User: The target is a lipocalin-like domain-containing protein from leotiomyceta, possibly just one domain of it: MERPKSLRSQLTGSWSLESYYAYLPKDPSDIYHPMGPNATGIIMYEIERNGSPMYTSDGYMSAQLCNPEPSSTAAQPYIAYTGAFWLDEAGDEKGPLLHHQMRDSNLSALRGDVQRRLMKITDENDGSRYLTLAPEGPMVIGPDGLERVLVVRWKRLEDNSDGLRSHPSKDVGGKL

The starting binder is a nanobody: EVQLVESGGGLVQAGGSLRLSCVASGITLSDSIMAWYRQPPGNERDWVATIDFGITYYADSVKGRFTVSRDNAKNTLYLQMNSLEPEDTATYYCWDQFRKIWGQGTLVTVSS

Modelled complex:
Amino acid sequence: MERPKSLRSQLTGSWSLESYYAYLPKDPSDIYHPMGPNATGIIMYEIERNGSPMYTSDGYMSAQLCNPEPSSTAAQPYIAYTGAFWLDEAGDEKGPLLHHQMRDSNLSALRGDVQRRLMKITDENDGSRYLTLAPEGPMVIGPDGLERVLVVRWKRLEDNSDGLRSHPSKDVGGKL
Amino acid sequence: EVQLVESGGGLVQAGGSLRLSCVASGITLSDSIMAWYRQPPGNERDWVATIDFGITYYADSVKGRFTVSRDNAKNTLYLQMNSLEPEDTATYYCWDQFRKIWGQGTLVTVSS
């Protein structure tokens, strides 16, 4: 019998943005893309580790999201934030609740907030693992002024430690 | 292969009840946002109900009469339909938002 991992242990690590969108509750096929349909990004949830500069003590996270197709009609071209995280694994009837302390961000409206997200981690039959984050309810987002439900879906990244050691070919001087 | 298969449709008298099922294969329903739609004969497909993180939404025309739910152990989405009216006659489809796939549909006919 496999030993079950805690939800926090499953959350720890790196995730690649799969999709970032907001759907209309009364027509979930009506989808708005705040960062365009091809947004990319990475989010990392780290606990204290032996000396790695990518890690923070006591559960820190970092996220960057990018619209790779800049346009005058794109809502937000880039979102970045860092801070502590903590997980209420018990949650309530809606499920576990993940908190992001928005200590630093390129968006001034986010700084100082604690962002609360419903969360779940799921496995697909092909071995892929996904993290889905959503606010606790609808919000006004998009050009029509209607309430929508934001959904941010992340796909688990493989450990990149071999990649760091195997690619010394950059011409840029640096410690890495 | 990823598939959604609806069942439970049929002929029912007005005021009656039916429970529709949507069974998924090749995917896990609990990780997605799922919805029911219906297409009345000769009309466009209309949204009926959505389930997301256990939060449910309903079209005004079915609110209080229909209930969407899912059974994660059976990988199945349900639509419980009570107090059926002839206007509920349609082919009912389940929809998986993450994969953007539809089932094949199940016909519900409500006779007066």

Where does it sit?

Model: Its CDR loops and some framework residues cover target strands carrying Tyr21, Tyr23, Leu118 to Glu124, Thr132, Val151 and Arg153, plus the loop around Pro28. Numbering is sequential along each chain, not by an antibody scheme. Every structure and binding effect here is computed, not measured.

User: The first step is I27T+S30E+I33N, in CDR1. Ile27 grazes target Glu124 and Asn125, Ser30's backbone hydrogen-bonds to Lys120, and Ile33 rests on Tyr23. What happens?

Model: Predicted affinity falls sharply. Glu30 and Asn33 keep those contacts, but binder Tyr37 and Gln97 lose hydrogen bonds to target Asp27 and Tyr21. No single mutation can be blamed.

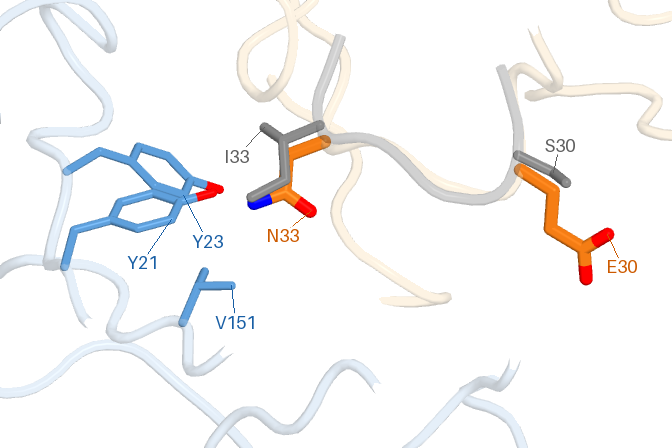
I33N and S30E near target Tyr21, Tyr23 and Val151, with old side chains gray, new ones orange and target residues blue. Each close-up shows one of several predicted models, with close polar atoms joined by dashes; the text goes by what most predictions agree on, which may be fewer bonds.

User: What about I55L? In CDR2, Ile55 leans on target Lys94.

Model: It ranks worse than the start. Leu55 adds target Leu118, while binder Phe98 loses Val151. The different branching may shift the fit, but the contacts give no clear explanation.

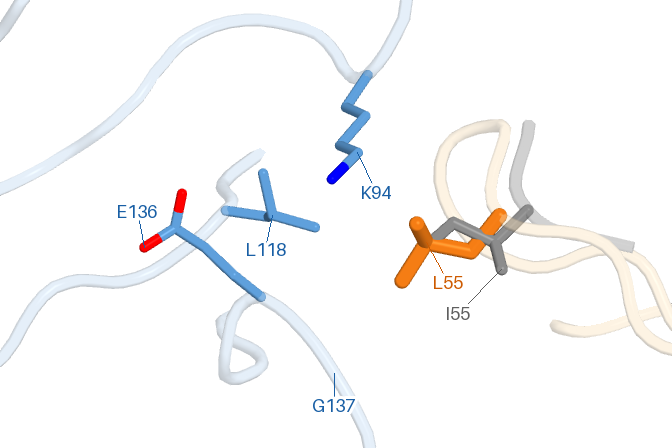
I55L beside target Lys94 and Leu118.

User: And I27T+S32E+K100M? Ile27 brushes target Glu124 and Asn125, Ser32 brushes Lys120, and CDR3's Lys100 hardly reaches Ile31.

Model: This comes out behind in the prediction. Thr27 hydrogen-bonds to target Glu124, Glu32 forms a salt bridge with Arg153, and Met100 meets Tyr21 and Ile31. Losses elsewhere, including binder Ser30's bond to Lys120, may outweigh these gains.

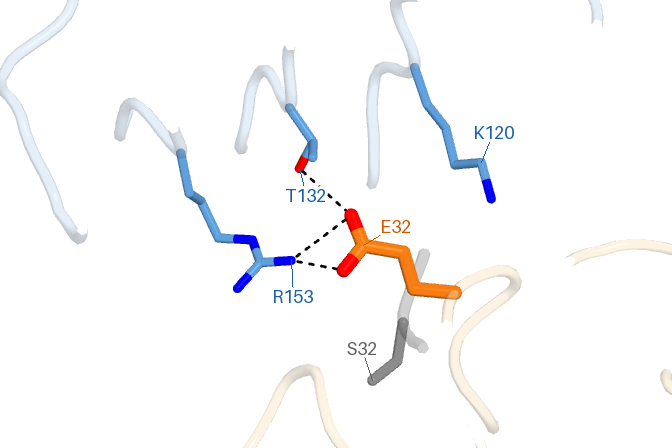
S32E with target Lys120, Thr132 and Arg153.

User: Next is T28I+F53Q. Thr28 skims target Asp123 and Glu124, while CDR2's Phe53 lies across Leu118, Met119, Lys120, Thr132 and Ala134.

Model: Predicted affinity is far lower, and the model cannot place the binder reliably. Glutamine probably replaces a broad nonpolar ring poorly, though T28I may contribute. The start remains the running best.

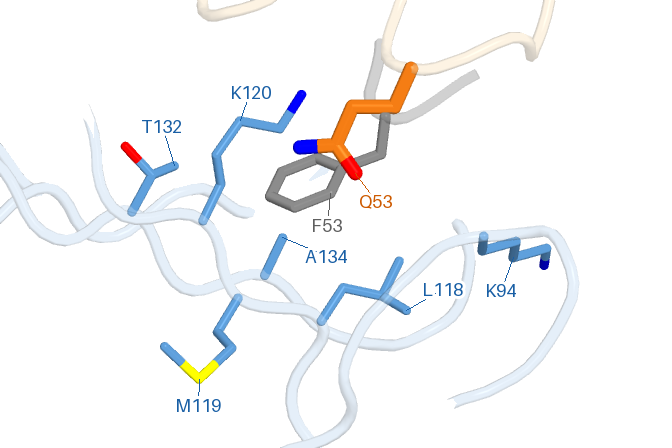
F53Q with target Leu118, Met119, Lys120, Thr132 and Ala134.

User: How does G26T+D52H fare? Gly26 lightly touches target Glu124 and Asn125, and CDR2's Asp52 hydrogen-bonds to Tyr23.

Model: It is predicted to bind more tightly and becomes the running best. Thr26's backbone bonds to target Asn125, His52 keeps the Tyr23 bond, and binder Asp31 gains one to Thr132. Threonine may steady CDR1, or histidine may spare the cost of burying a charge; their shares cannot be separated.

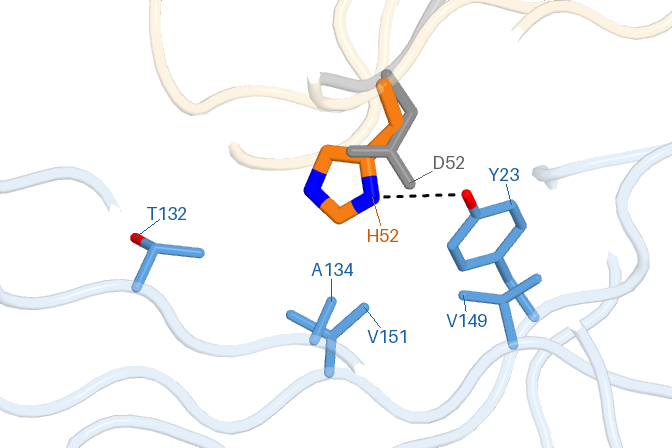
D52H near target Tyr23, Val149 and Val151.

User: From there, F98V? In CDR3, Phe98 sits against target Val151 and Arg153.

Model: Predicted affinity drops steeply. Val98 retains only target Arg153, and binder Asp31 loses its Thr132 bond. Valine likely gives up the ring's surface without offering a polar interaction in exchange.

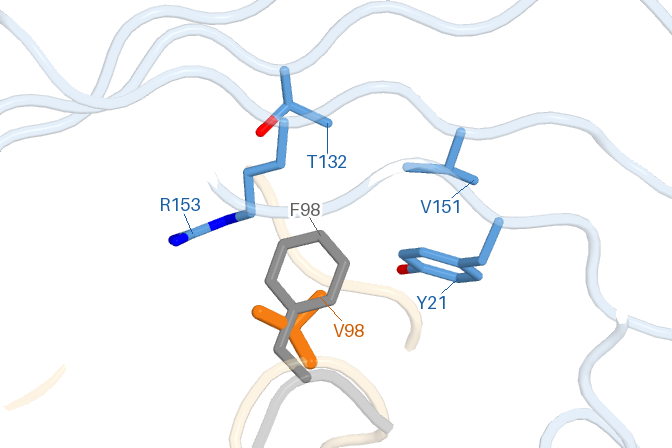
F98V near target Val151 and Arg153.

User: Consider T26G+F98K+R99K. Thr26 bonds to target Asn125, Phe98 contacts Val151 and Arg153, and Arg99 pairs with Glu124 while lying near Arg153.

Model: The prediction is essentially unchanged, so the running best stays. Gly26 loses the bond and Lys99 has no stable partner, but Lys98 takes over the salt bridge to target Glu124, despite nearby Arg153. That handover may offset the losses.

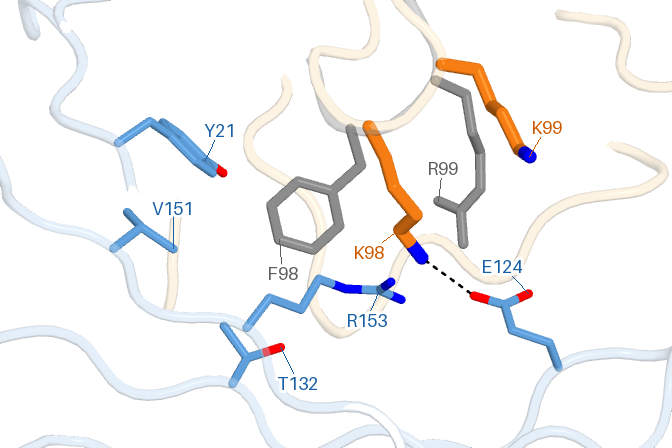
F98K and R99K near target Glu124 and Arg153.

User: What does D31N do? Asp31 touches target Lys120, hydrogen-bonds to Thr122 and Thr132, and forms a salt bridge with Arg153, close to Glu124.

Model: Predicted affinity rises, making this the running best. Asn31 gives up the salt bridge but hydrogen-bonds to target Glu124 and the backbone of Asp123. A neutral amide can donate hydrogen bonds, so it probably turns repulsion from Glu124 into attraction.

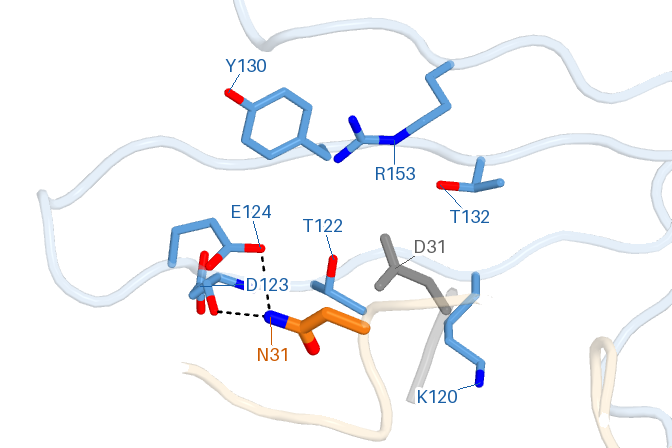
D31N among target Thr122, Asp123, Glu124 and Arg153.

User: And F53Y? Phe53 covers target Leu118, Met119, Lys120 and Thr132 through Ala134.

Model: The design is predicted to bind more weakly. Tyr53 holds only target Lys120 and Thr132. The added hydroxyl seems to push the ring off this largely nonpolar surface.

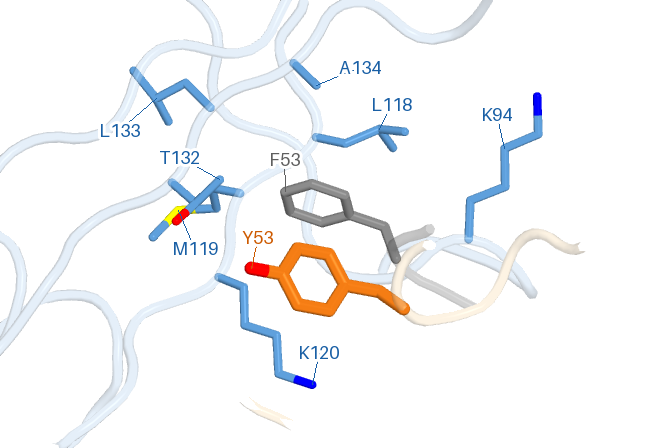
F53Y with target Leu118 to Lys120 and Thr132 to Ala134.

User: Then N31T+I33V+F98R? Asn31 touches target Thr122 and bonds to Asp123 and Glu124, Ile33 meets Tyr23 and Val151, and Phe98 meets Thr132 and Arg153.

Model: It ranks worse than the running best. Arg98 forms salt bridges with target Glu18 and Glu124 but sits beside positive Arg153. Thr31 lacks asparagine's hydrogen bonds, and the shorter Val33 misses Val151. Any of these could account for the decline.

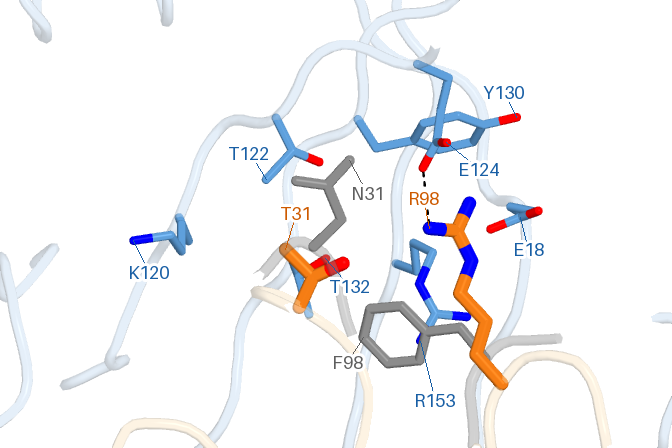
F98R and N31T near target Glu18, Thr122, Glu124 and Arg153.

User: What about G54E+I55L? In CDR2, Gly54 just reaches target Glu93 and Lys94, and Ile55 rests on Lys94.

Model: That comes out far behind in the prediction. Glu54 now occupies target Lys94, Leu55 moves to Leu118, and binder Asn31 loses its Asp123 bond. I55L already ranks worse alone in an earlier design, and replacing glycine may also strain the loop.

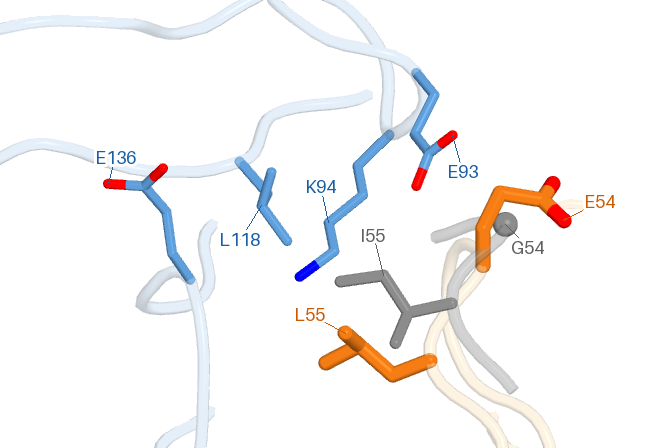
I55L and G54E near target Glu93, Lys94 and Leu118.

User: How about I33E+Y57F+F98D? Ile33 contacts target Tyr23 and Val151, CDR2's Tyr57 grazes Tyr23, and Phe98 contacts Thr132 and Arg153.

Model: Predicted affinity is higher, and all three are carried into the running best. Glu33 keeps both contacts and adds a hydrogen bond to target Tyr23. Phe57 meets Pro138, while Asp98 bonds to Tyr21 and forms a salt bridge with Arg153. Carboxylates plausibly suit these tyrosine hydroxyls and the arginine, though no mutation is isolated.

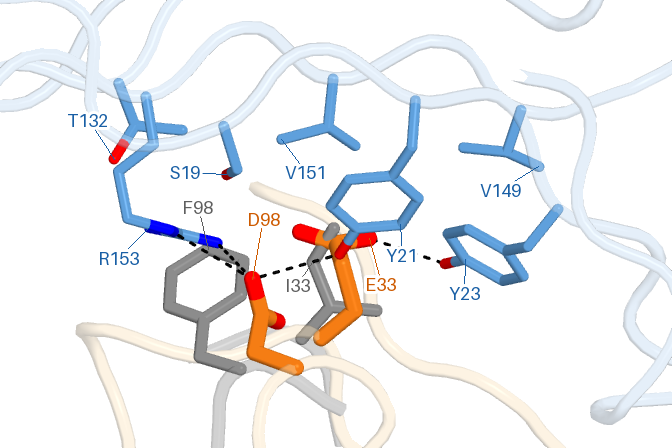
I33E and F98D near target Tyr21, Tyr23, Val151 and Arg153.

User: Now T28Y+E33I. Thr28 hydrogen-bonds to target Asp123's backbone and to Glu124, and Glu33 bonds to Tyr23 while touching Val151.

Model: It ranks much worse. Ile33 keeps the packing without the bond, Tyr28 finds no lasting contact, and binder Thr26, Ser30 and Asn31 each lose a hydrogen bond. The bulky tyrosine may dislodge CDR1, although the reversion at 33 could matter too.

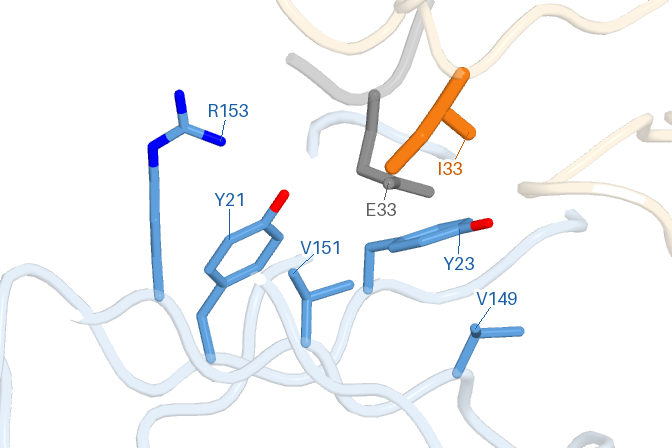
E33I near target Tyr23 and Val151.

User: And I27V+F53Y+G54F? Ile27 brushes target Glu124 and Asn125, Phe53 fills the patch around Leu118 and Ala134, and Gly54 skims Glu93 and Lys94.

Model: Predicted affinity falls a long way, and no dependable binding arrangement emerges. F53Y is already unfavorable alone in the predictions, and another ring in place of glycine may crowd CDR2.

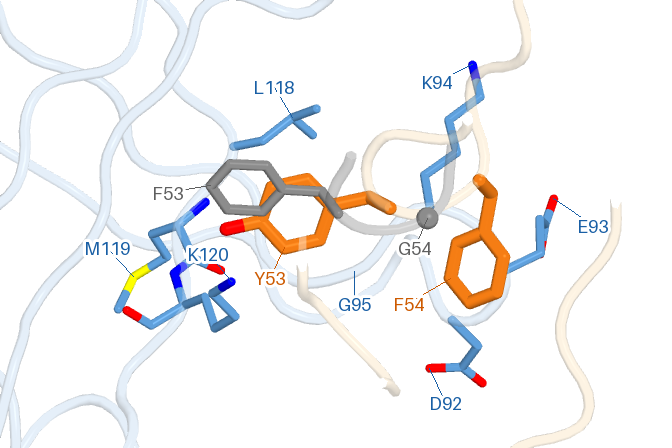
F53Y and G54F near target Glu93, Lys94 and Leu118 to Lys120.

User: What of T26G+N31D+D98F? Thr26 bonds to target Asn125, Asn31 to Thr122, Asp123, Glu124 and Arg153, and Asp98 engages Tyr21 and Arg153.

Model: Restoring these starting residues is predicted to weaken binding. Gly26 loses its bond, Asp31 loses its bonds and faces target Glu124's like charge, and Phe98 merely rests on Arg153. The lost polar network is the likely cause, consistent with D31N's earlier result.

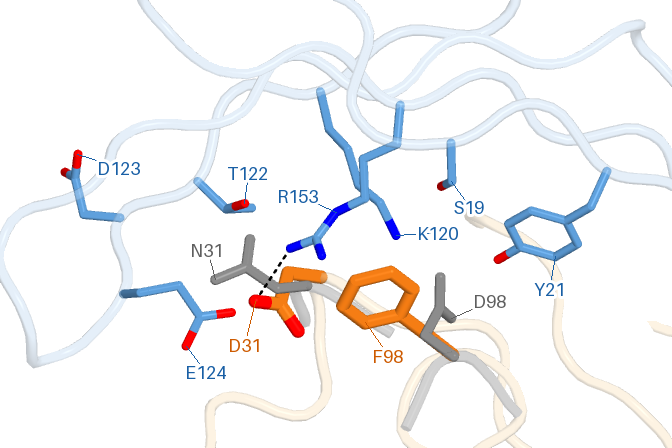
N31D and D98F near target Tyr21, Thr122, Glu124 and Arg153.

User: And Q97D? In CDR3, Gln97 lies against target Tyr21 and Tyr23 and hydrogen-bonds to Pro28's backbone.

Model: Predicted affinity is much lower. Asp97 bonds to target Tyr21 but loses the packing and the Pro28 bond, and binder Thr28 and Asn31 lose bonds too. Aspartate is shorter and cannot donate to a backbone carbonyl, which probably explains it.

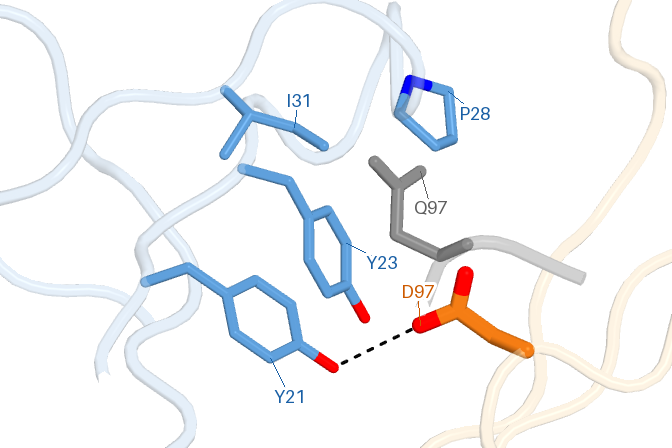
Q97D with target Tyr21, Tyr23 and Pro28.

User: Which design is best overall?

Model: The one carrying G26T+D31N+I33E+D52H+Y57F+F98D, which ranks far better than the start and has a confidently predicted interface: EVQLVESGGGLVQAGGSLRLSCVASTITLSNSEMAWYRQPPGNERDWVATIHFGITFYADSVKGRFTVSRDNAKNTLYLQMNSLEPEDTATYYCWDQDRKIWGQGTLVTVSS

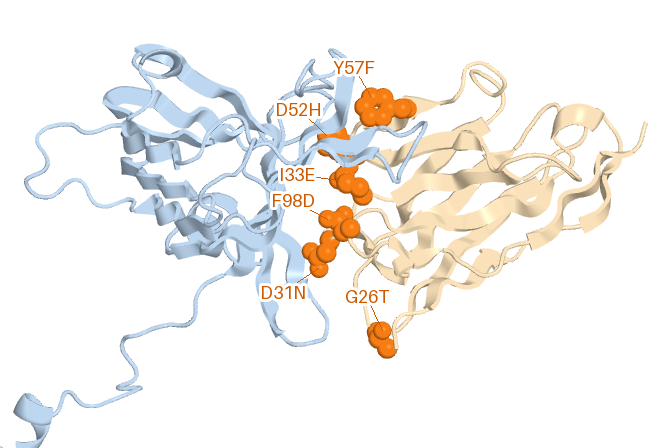
The final complex, with the target pale blue, the binder pale orange and side chains that differ from the start as orange spheres.

User: So what does this target want from a binder?

Model: The predictions favor phenylalanine at binder position 53, on the patch around target Leu118 and Ala134, and glutamine at 97, across Tyr21 and Tyr23. They favor neutral asparagine at 31 beside target Glu124, and isoleucine over leucine at 55. Single mutations support each of these.

With less certainty, they favor binder Glu33 and Asp98 facing the target's tyrosines and Arg153, along with Thr26, His52 and Phe57, all introduced in groups. Binder Thr28, Ser30 and Arg99 hold the target's Lys120 to Glu124 stretch, while framework Tyr37 and Trp47 meet its Pro25 to Pro28 loop.

They disfavor aspartate at binder positions 31 and 97, tyrosine at 53 and valine at 98, and probably bulky replacements for Thr28 or Gly54. An added salt bridge or hydrogen bond does not ensure higher predicted affinity when existing contacts are lost along the way.